Side-chain changes in a minibinder against a polysaccharide deacetylase

The target was a polysaccharide deacetylase family protein from Bacteroidota, possibly a single domain of it. Its site was a largely helical surface with many acidic side chains and two tyrosines.

Target sequence: MSTGISILLYHQIGEEPGKHTNLDCFCSVEEFRLQMEYLRDSKKQVVSLAGAIQRMASNREIKNELVVLTFDDGCERFYDLTFPILNQFGFLCTIYPVAGCLGKPASWGKIQNPDLKILSSKKIRELSDMGVEIGAHTMNHYKLTELRNEVAYQEIYESKDLLQEITGREVNSFSYPHGAYNPTIIKMVEEMEFTNAVSCIEGNAENCRSIFELPRKYITYFDGIEVFKDKIKNNGSKAISTF

Starting binder, 76 residues: MFKFLKKFWKGWSVLRRQNPDFLRDGGSFDEFVAYLRENFLDDDDFDEDDPEQRELLARLKAMFEAGEFPSYSRDR

Nothing was measured for binding; all structures and effects described here came from a predictive model. Each mutant was compared with the parent sequence, the best binder design up to that point.

The first mutant combined Arg59→Glu and Arg76→Met. Binder Arg59, in helix 4, formed a salt bridge with target Glu150 but also lay against the like-charged target Arg148; Arg76, at the binder's C terminus, had no stable contact. Predicted binding was greatly reduced, and no reliable complex emerged. Repulsion from Glu150 may have contributed, although the two changes could not be separated.

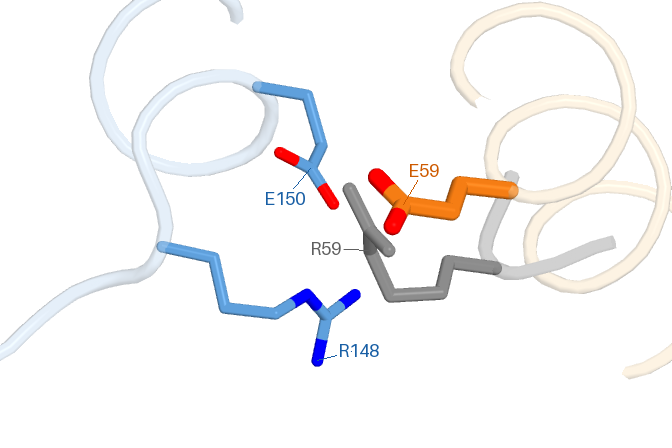
Arg59→Glu beside target Arg148 and Glu150, with the old side chain in gray, the new one in orange and target residues in blue. In every panel, a dashed line is a polar contact in that particular model; the text follows the consensus of the predictions, so the two can differ.

Leu5→Tyr and Ser13→Asn both lay in binder helix 1, where Leu5 rested on target Glu150 and Tyr153 and Ser13 hydrogen-bonded to target Asp161. The calculation strongly disfavored the pair. The binder could not be placed with confidence, perhaps because one or both larger side chains crowded the interface.

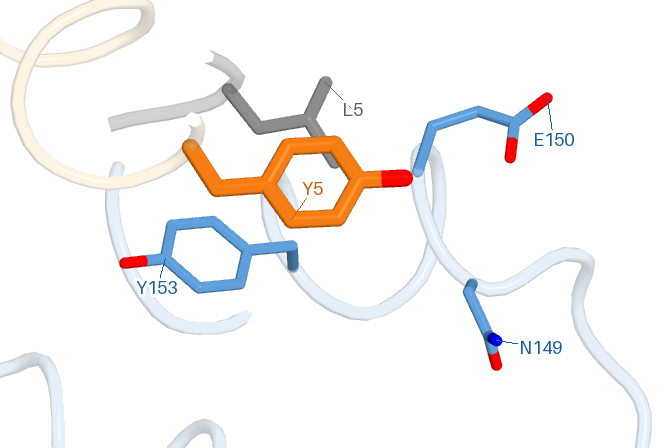
Leu5→Tyr with target Asn149, Glu150 and Tyr153.

Leu56→Ile was paired with Tyr72→Arg. Leu56, in helix 4, touched target Glu150, while the loop residue Tyr72 had no consistent partner. This mutant was less likely to bind, by the model. Its placement was too uncertain for contacts to explain why.

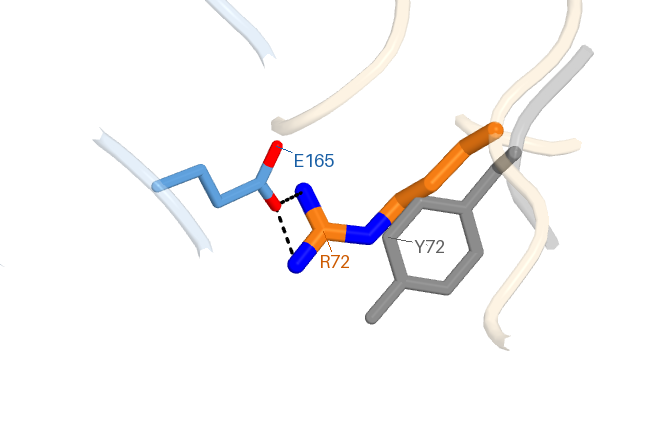
Tyr72→Arg with target Glu165.

Met63→Arg replaced a helix 4 residue that lay against target Val151. The change was predicted to strengthen binding greatly, and the mutant became the parent sequence. Arginine kept the Val151 contact and added a hydrogen bond to target Gln154, probably because it offers both a long aliphatic stem and a polar tip. Elsewhere, binder Trp9, Lys10 and Tyr72 gained contacts with target Glu158, Tyr157 and Glu165, respectively, while binder Lys6 and Arg59 stopped packing against target Tyr153 and Glu150.

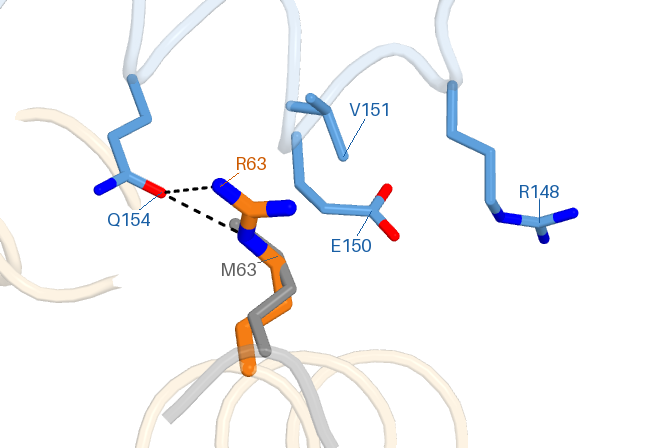
Met63→Arg with target Arg148, Glu150, Val151 and Gln154.

The next mutant carried Phe2→Tyr and Glu68→Ile. Phe2, in helix 1, nestled among target Tyr153, Thr184, Lys187, Met188 and Glu191, and the loop residue Glu68 made a backbone hydrogen bond with target Gln154. Together the changes were predicted to be damaging. Binder Tyr2 gained a hydrogen bond to target Asn149 but lost Thr184, and Ile68 kept the backbone bond. Either a shifted ring or the loss of a charged loop side chain could have been responsible.

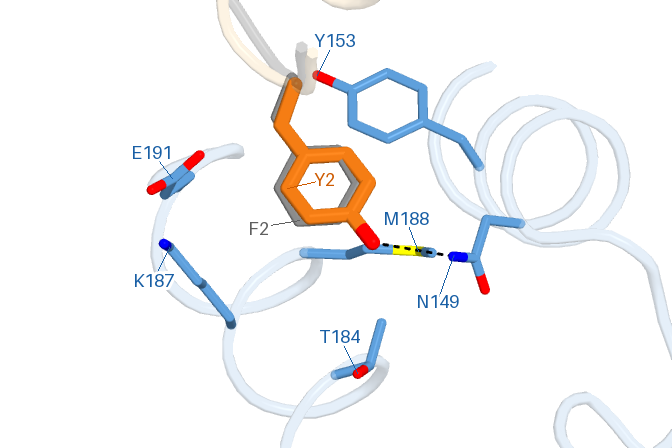
Phe2→Tyr with target Asn149, Tyr153, Thr184, Lys187, Met188 and Glu191.

Arg17→Lys was combined with Pro70→Ser. Arg17, in helix 1, formed salt bridges with target Asp161 and Glu165, and Pro70 leaned on target Glu158 from a loop. Predicted binding was improved, and both changes entered the parent sequence. Lys17 retained the Asp161 bridge but merely packed against Glu165, while Ser70 hydrogen-bonded to Glu158 through both backbone and side chain. Replacing proline frees a backbone NH, which may have suited this acidic neighbor, but neither change was tested alone.

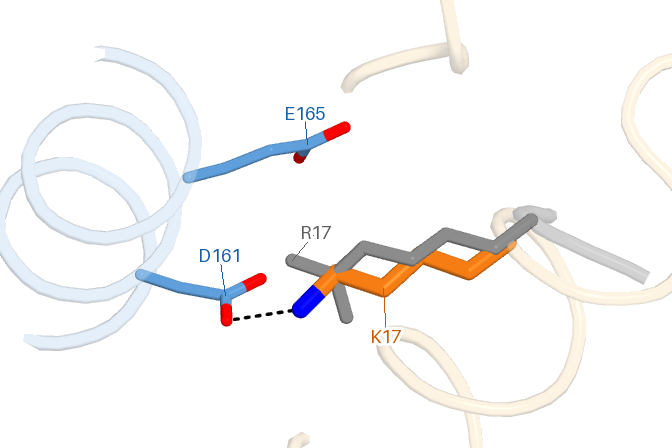
Arg17→Lys with target Asp161 and Glu165.

Arg16→Phe was made together with Arg59→Glu. Arg16, in helix 1, paired with target Asp161 and Glu165, and Arg59 still paired with target Glu150 beside Arg148. By the model, this mutant was far less likely to bind. No dependable binding geometry was found, plausibly because salt bridges had been removed from both ends of an acidic site.

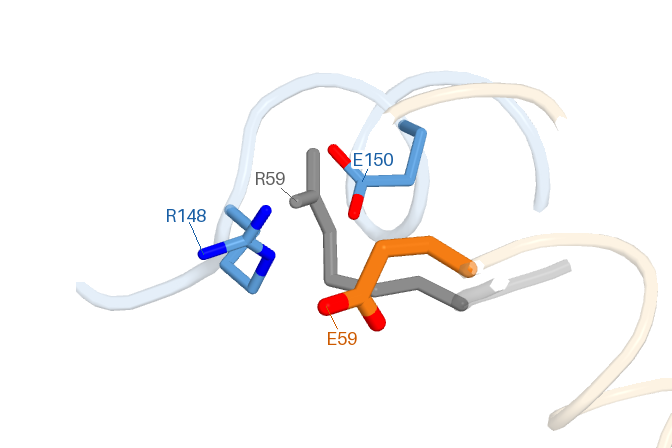
Arg59→Glu with target Arg148 and Glu150.

Trp9→Phe reduced the size of a helix 1 ring that covered target Tyr153, Gln154, Tyr157 and Glu158. Predicted binding was essentially unchanged, and the parent sequence kept tryptophan. Phenylalanine held all of these contacts except Glu158, and binder Phe69 came to touch Gln154. The smaller aromatic ring apparently covered enough of the patch.

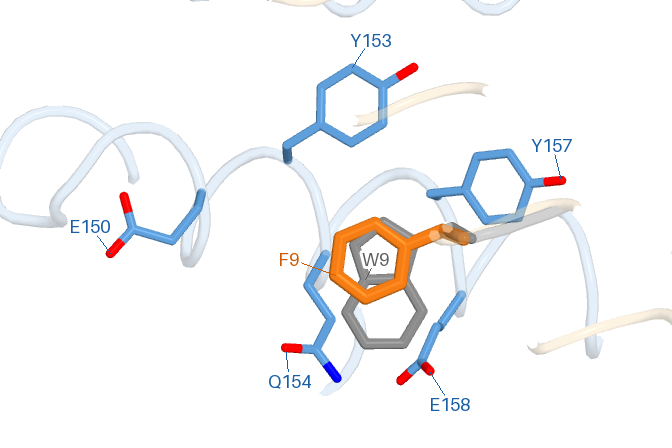
Trp9→Phe with target Glu150, Tyr153, Gln154, Tyr157 and Glu158.

Lys17→Gln removed the charge from a residue that formed a salt bridge with target Asp161 and touched Glu165. The change was predicted to be tolerated, with no clear gain, so lysine stayed. Glutamine only grazed the two acids. The bridge from binder position 17 therefore seemed dispensable, perhaps because the neighboring Arg16 engaged the same pair.

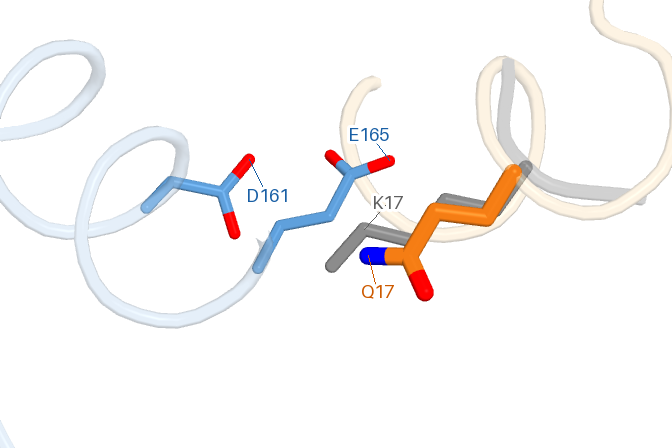
Lys17→Gln with target Asp161 and Glu165.

Ser13→Asn was then made alone, at the helix 1 residue that hydrogen-bonded to target Asp161. It was predicted to weaken binding severely. Asparagine kept the hydrogen bond and also packed against Asp161, so no lost contact explained the result. The space may have suited only a small side chain. This change might also have accounted for the earlier result with Leu5→Tyr, leaving the effect of that tyrosine unknown.

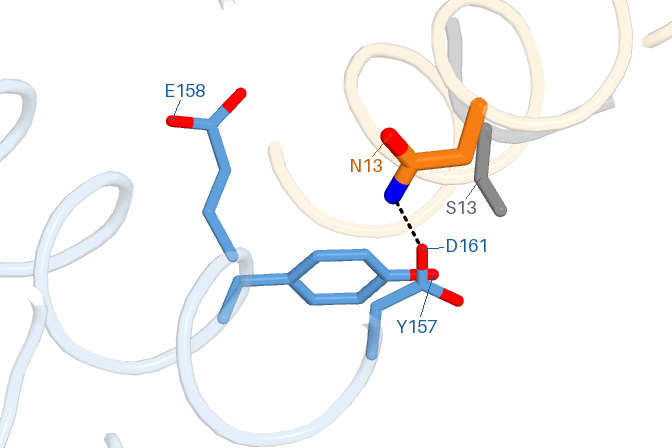
Ser13→Asn with target Tyr157, Glu158 and Asp161.

Phe2→His was coupled with Arg76→Lys. In this parent sequence Phe2 touched target Tyr153, Thr184, Lys187 and Met188, and Arg76 still lacked a lasting contact. The calculation neither favored nor disfavored the mutant, and it was not carried forward. Histidine retained Tyr153 and Met188, gave up Thr184 and Lys187, and hydrogen-bonded to target Glu191, while Lys76 remained unengaged. The polar contact may have offset the lost packing.

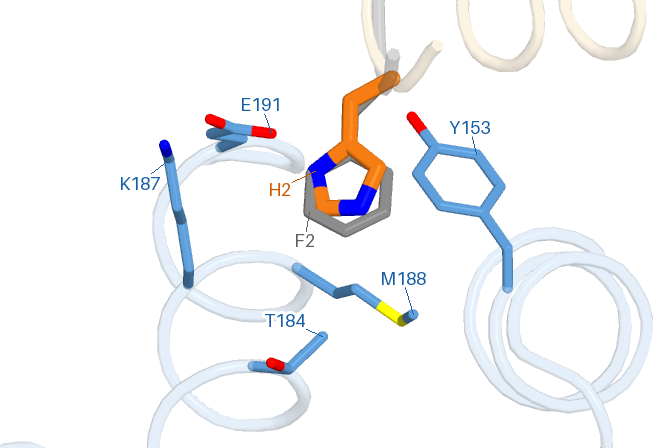
Phe2→His with target Tyr153, Thr184, Lys187, Met188 and Glu191.

Another mutant joined Arg16→Tyr to Arg59→Glu, replacing the binder residues that formed salt bridges with target Asp161 and Glu165 and with target Glu150, respectively. Predicted binding fell steeply. Tyr16 found no stable partner, although binder Lys17 picked up a bridge to Glu165. Glu59 paired with target Arg148 but sat close to the like-charged Glu150, exchanging one repulsion for another. All three mutants containing Glu59 had fared very poorly, which cast suspicion on it, though it always came with a second change.

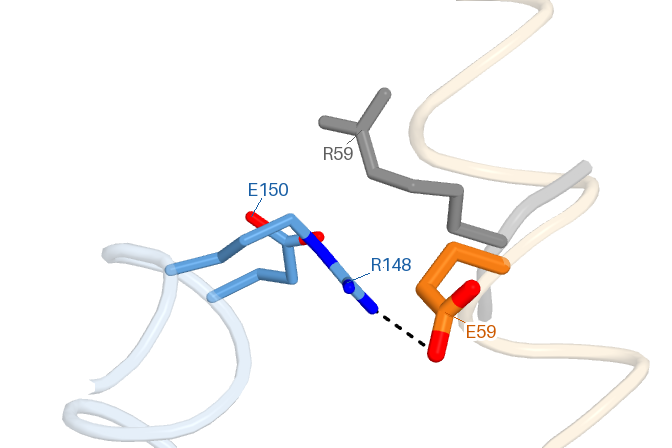
Arg59→Glu with target Arg148 and Glu150.

Arg16→Lys kept a positive charge at the position that bridged target Asp161 and Glu165. Predicted binding stayed about the same, and arginine was retained. Lysine formed salt bridges with target Asp161 and Glu158 instead. Set beside the aromatic replacements, this suggested that charge mattered more than the exact partners, although those mutants had also carried Glu59.

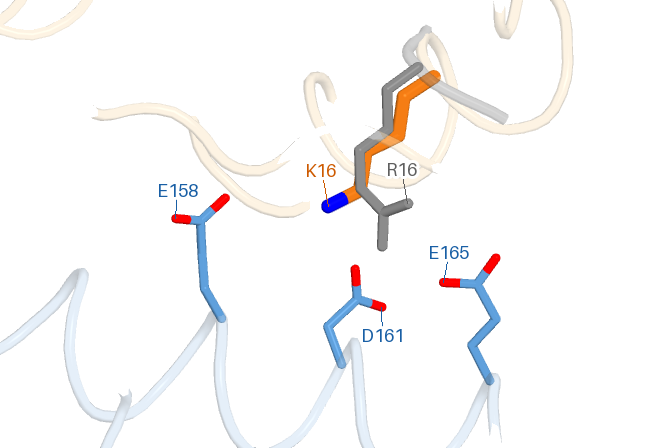
Arg16→Lys with target Glu158, Asp161 and Glu165.

Arg63→Phe was made with Arg76→Gln. Arg63 lay on target Val151 and hydrogen-bonded to Gln154, whereas Arg76 had no regular partner. This combination was predicted to be highly damaging. Phe63 lost Val151 and scarcely reached Gln154, while Gln76 made a backbone hydrogen bond with target Ser121. Position 63 was the likelier cause, since phenylalanine, like the original methionine, lacked arginine's charged, hydrogen-bonding tip.

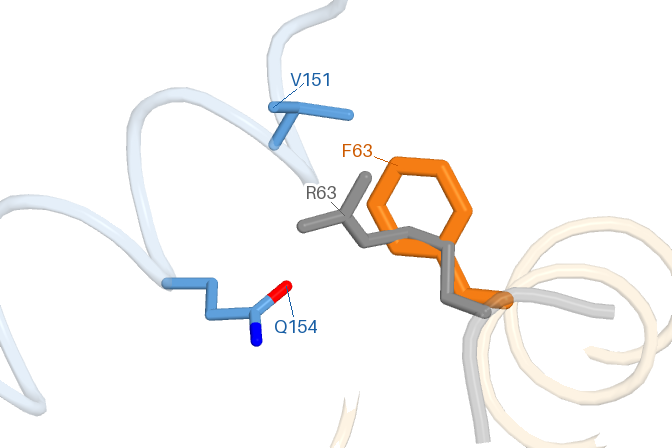
Arg63→Phe with target Val151 and Gln154.

Ser70→Ala removed the hydroxyl from a loop residue that bonded to target Glu158 through both side chain and backbone. The model rated the mutant about as likely to bind as the parent sequence, which kept serine. Alanine preserved the backbone hydrogen bond, suggesting that the hydroxyl contributed little.

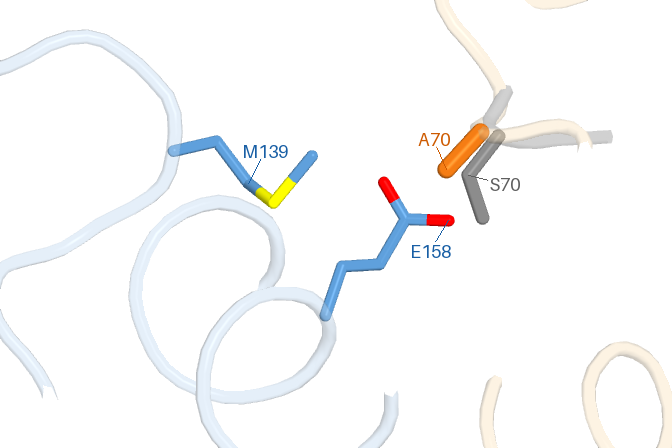
Ser70→Ala with target Met139 and Glu158.

The best design overall carried Met63→Arg, Arg17→Lys and Pro70→Ser. It was far more likely to bind than the starting binder, by the model, and its interface was predicted with confidence.

Final binder: MFKFLKKFWKGWSVLRKQNPDFLRDGGSFDEFVAYLRENFLDDDDFDEDDPEQRELLARLKARFEAGEFSSYSRDR

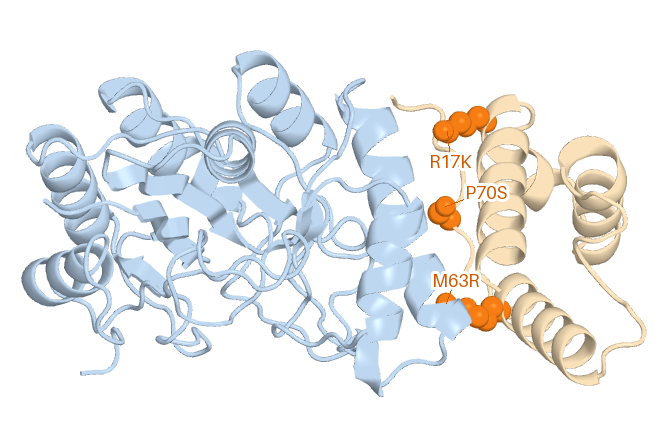
The final complex, with the target in pale blue, the binder in pale orange and the side chains that differ from the start as orange spheres.

Against this target, the predictions favored a binder that combined aromatic packing with positive charge. Along helix 1, they supported Phe or His at position 2 near target Tyr153 and Met188, Trp or Phe at 9 over target Tyr153 and Tyr157, a small serine at 13 against target Asp161, and Arg or Lys at 16 facing the surrounding acids. Position 17 tolerated a neutral glutamine. In helix 4, the clearest preference was for Arg63, spanning target Val151 and Gln154, and the best design kept Arg59, Leu56 and Leu60 around target Glu150. At loop position 70, either Ser or Ala supplied a backbone hydrogen bond to target Glu158.

The calculation argued most directly against asparagine at binder position 13. It also disfavored mutants with glutamate at 59 or aromatic residues at 16 or 63 and, with less indication of the cause, those with Tyr2, Tyr5, Ile56, Ile68 or Arg72. Each of these was seen only alongside another change.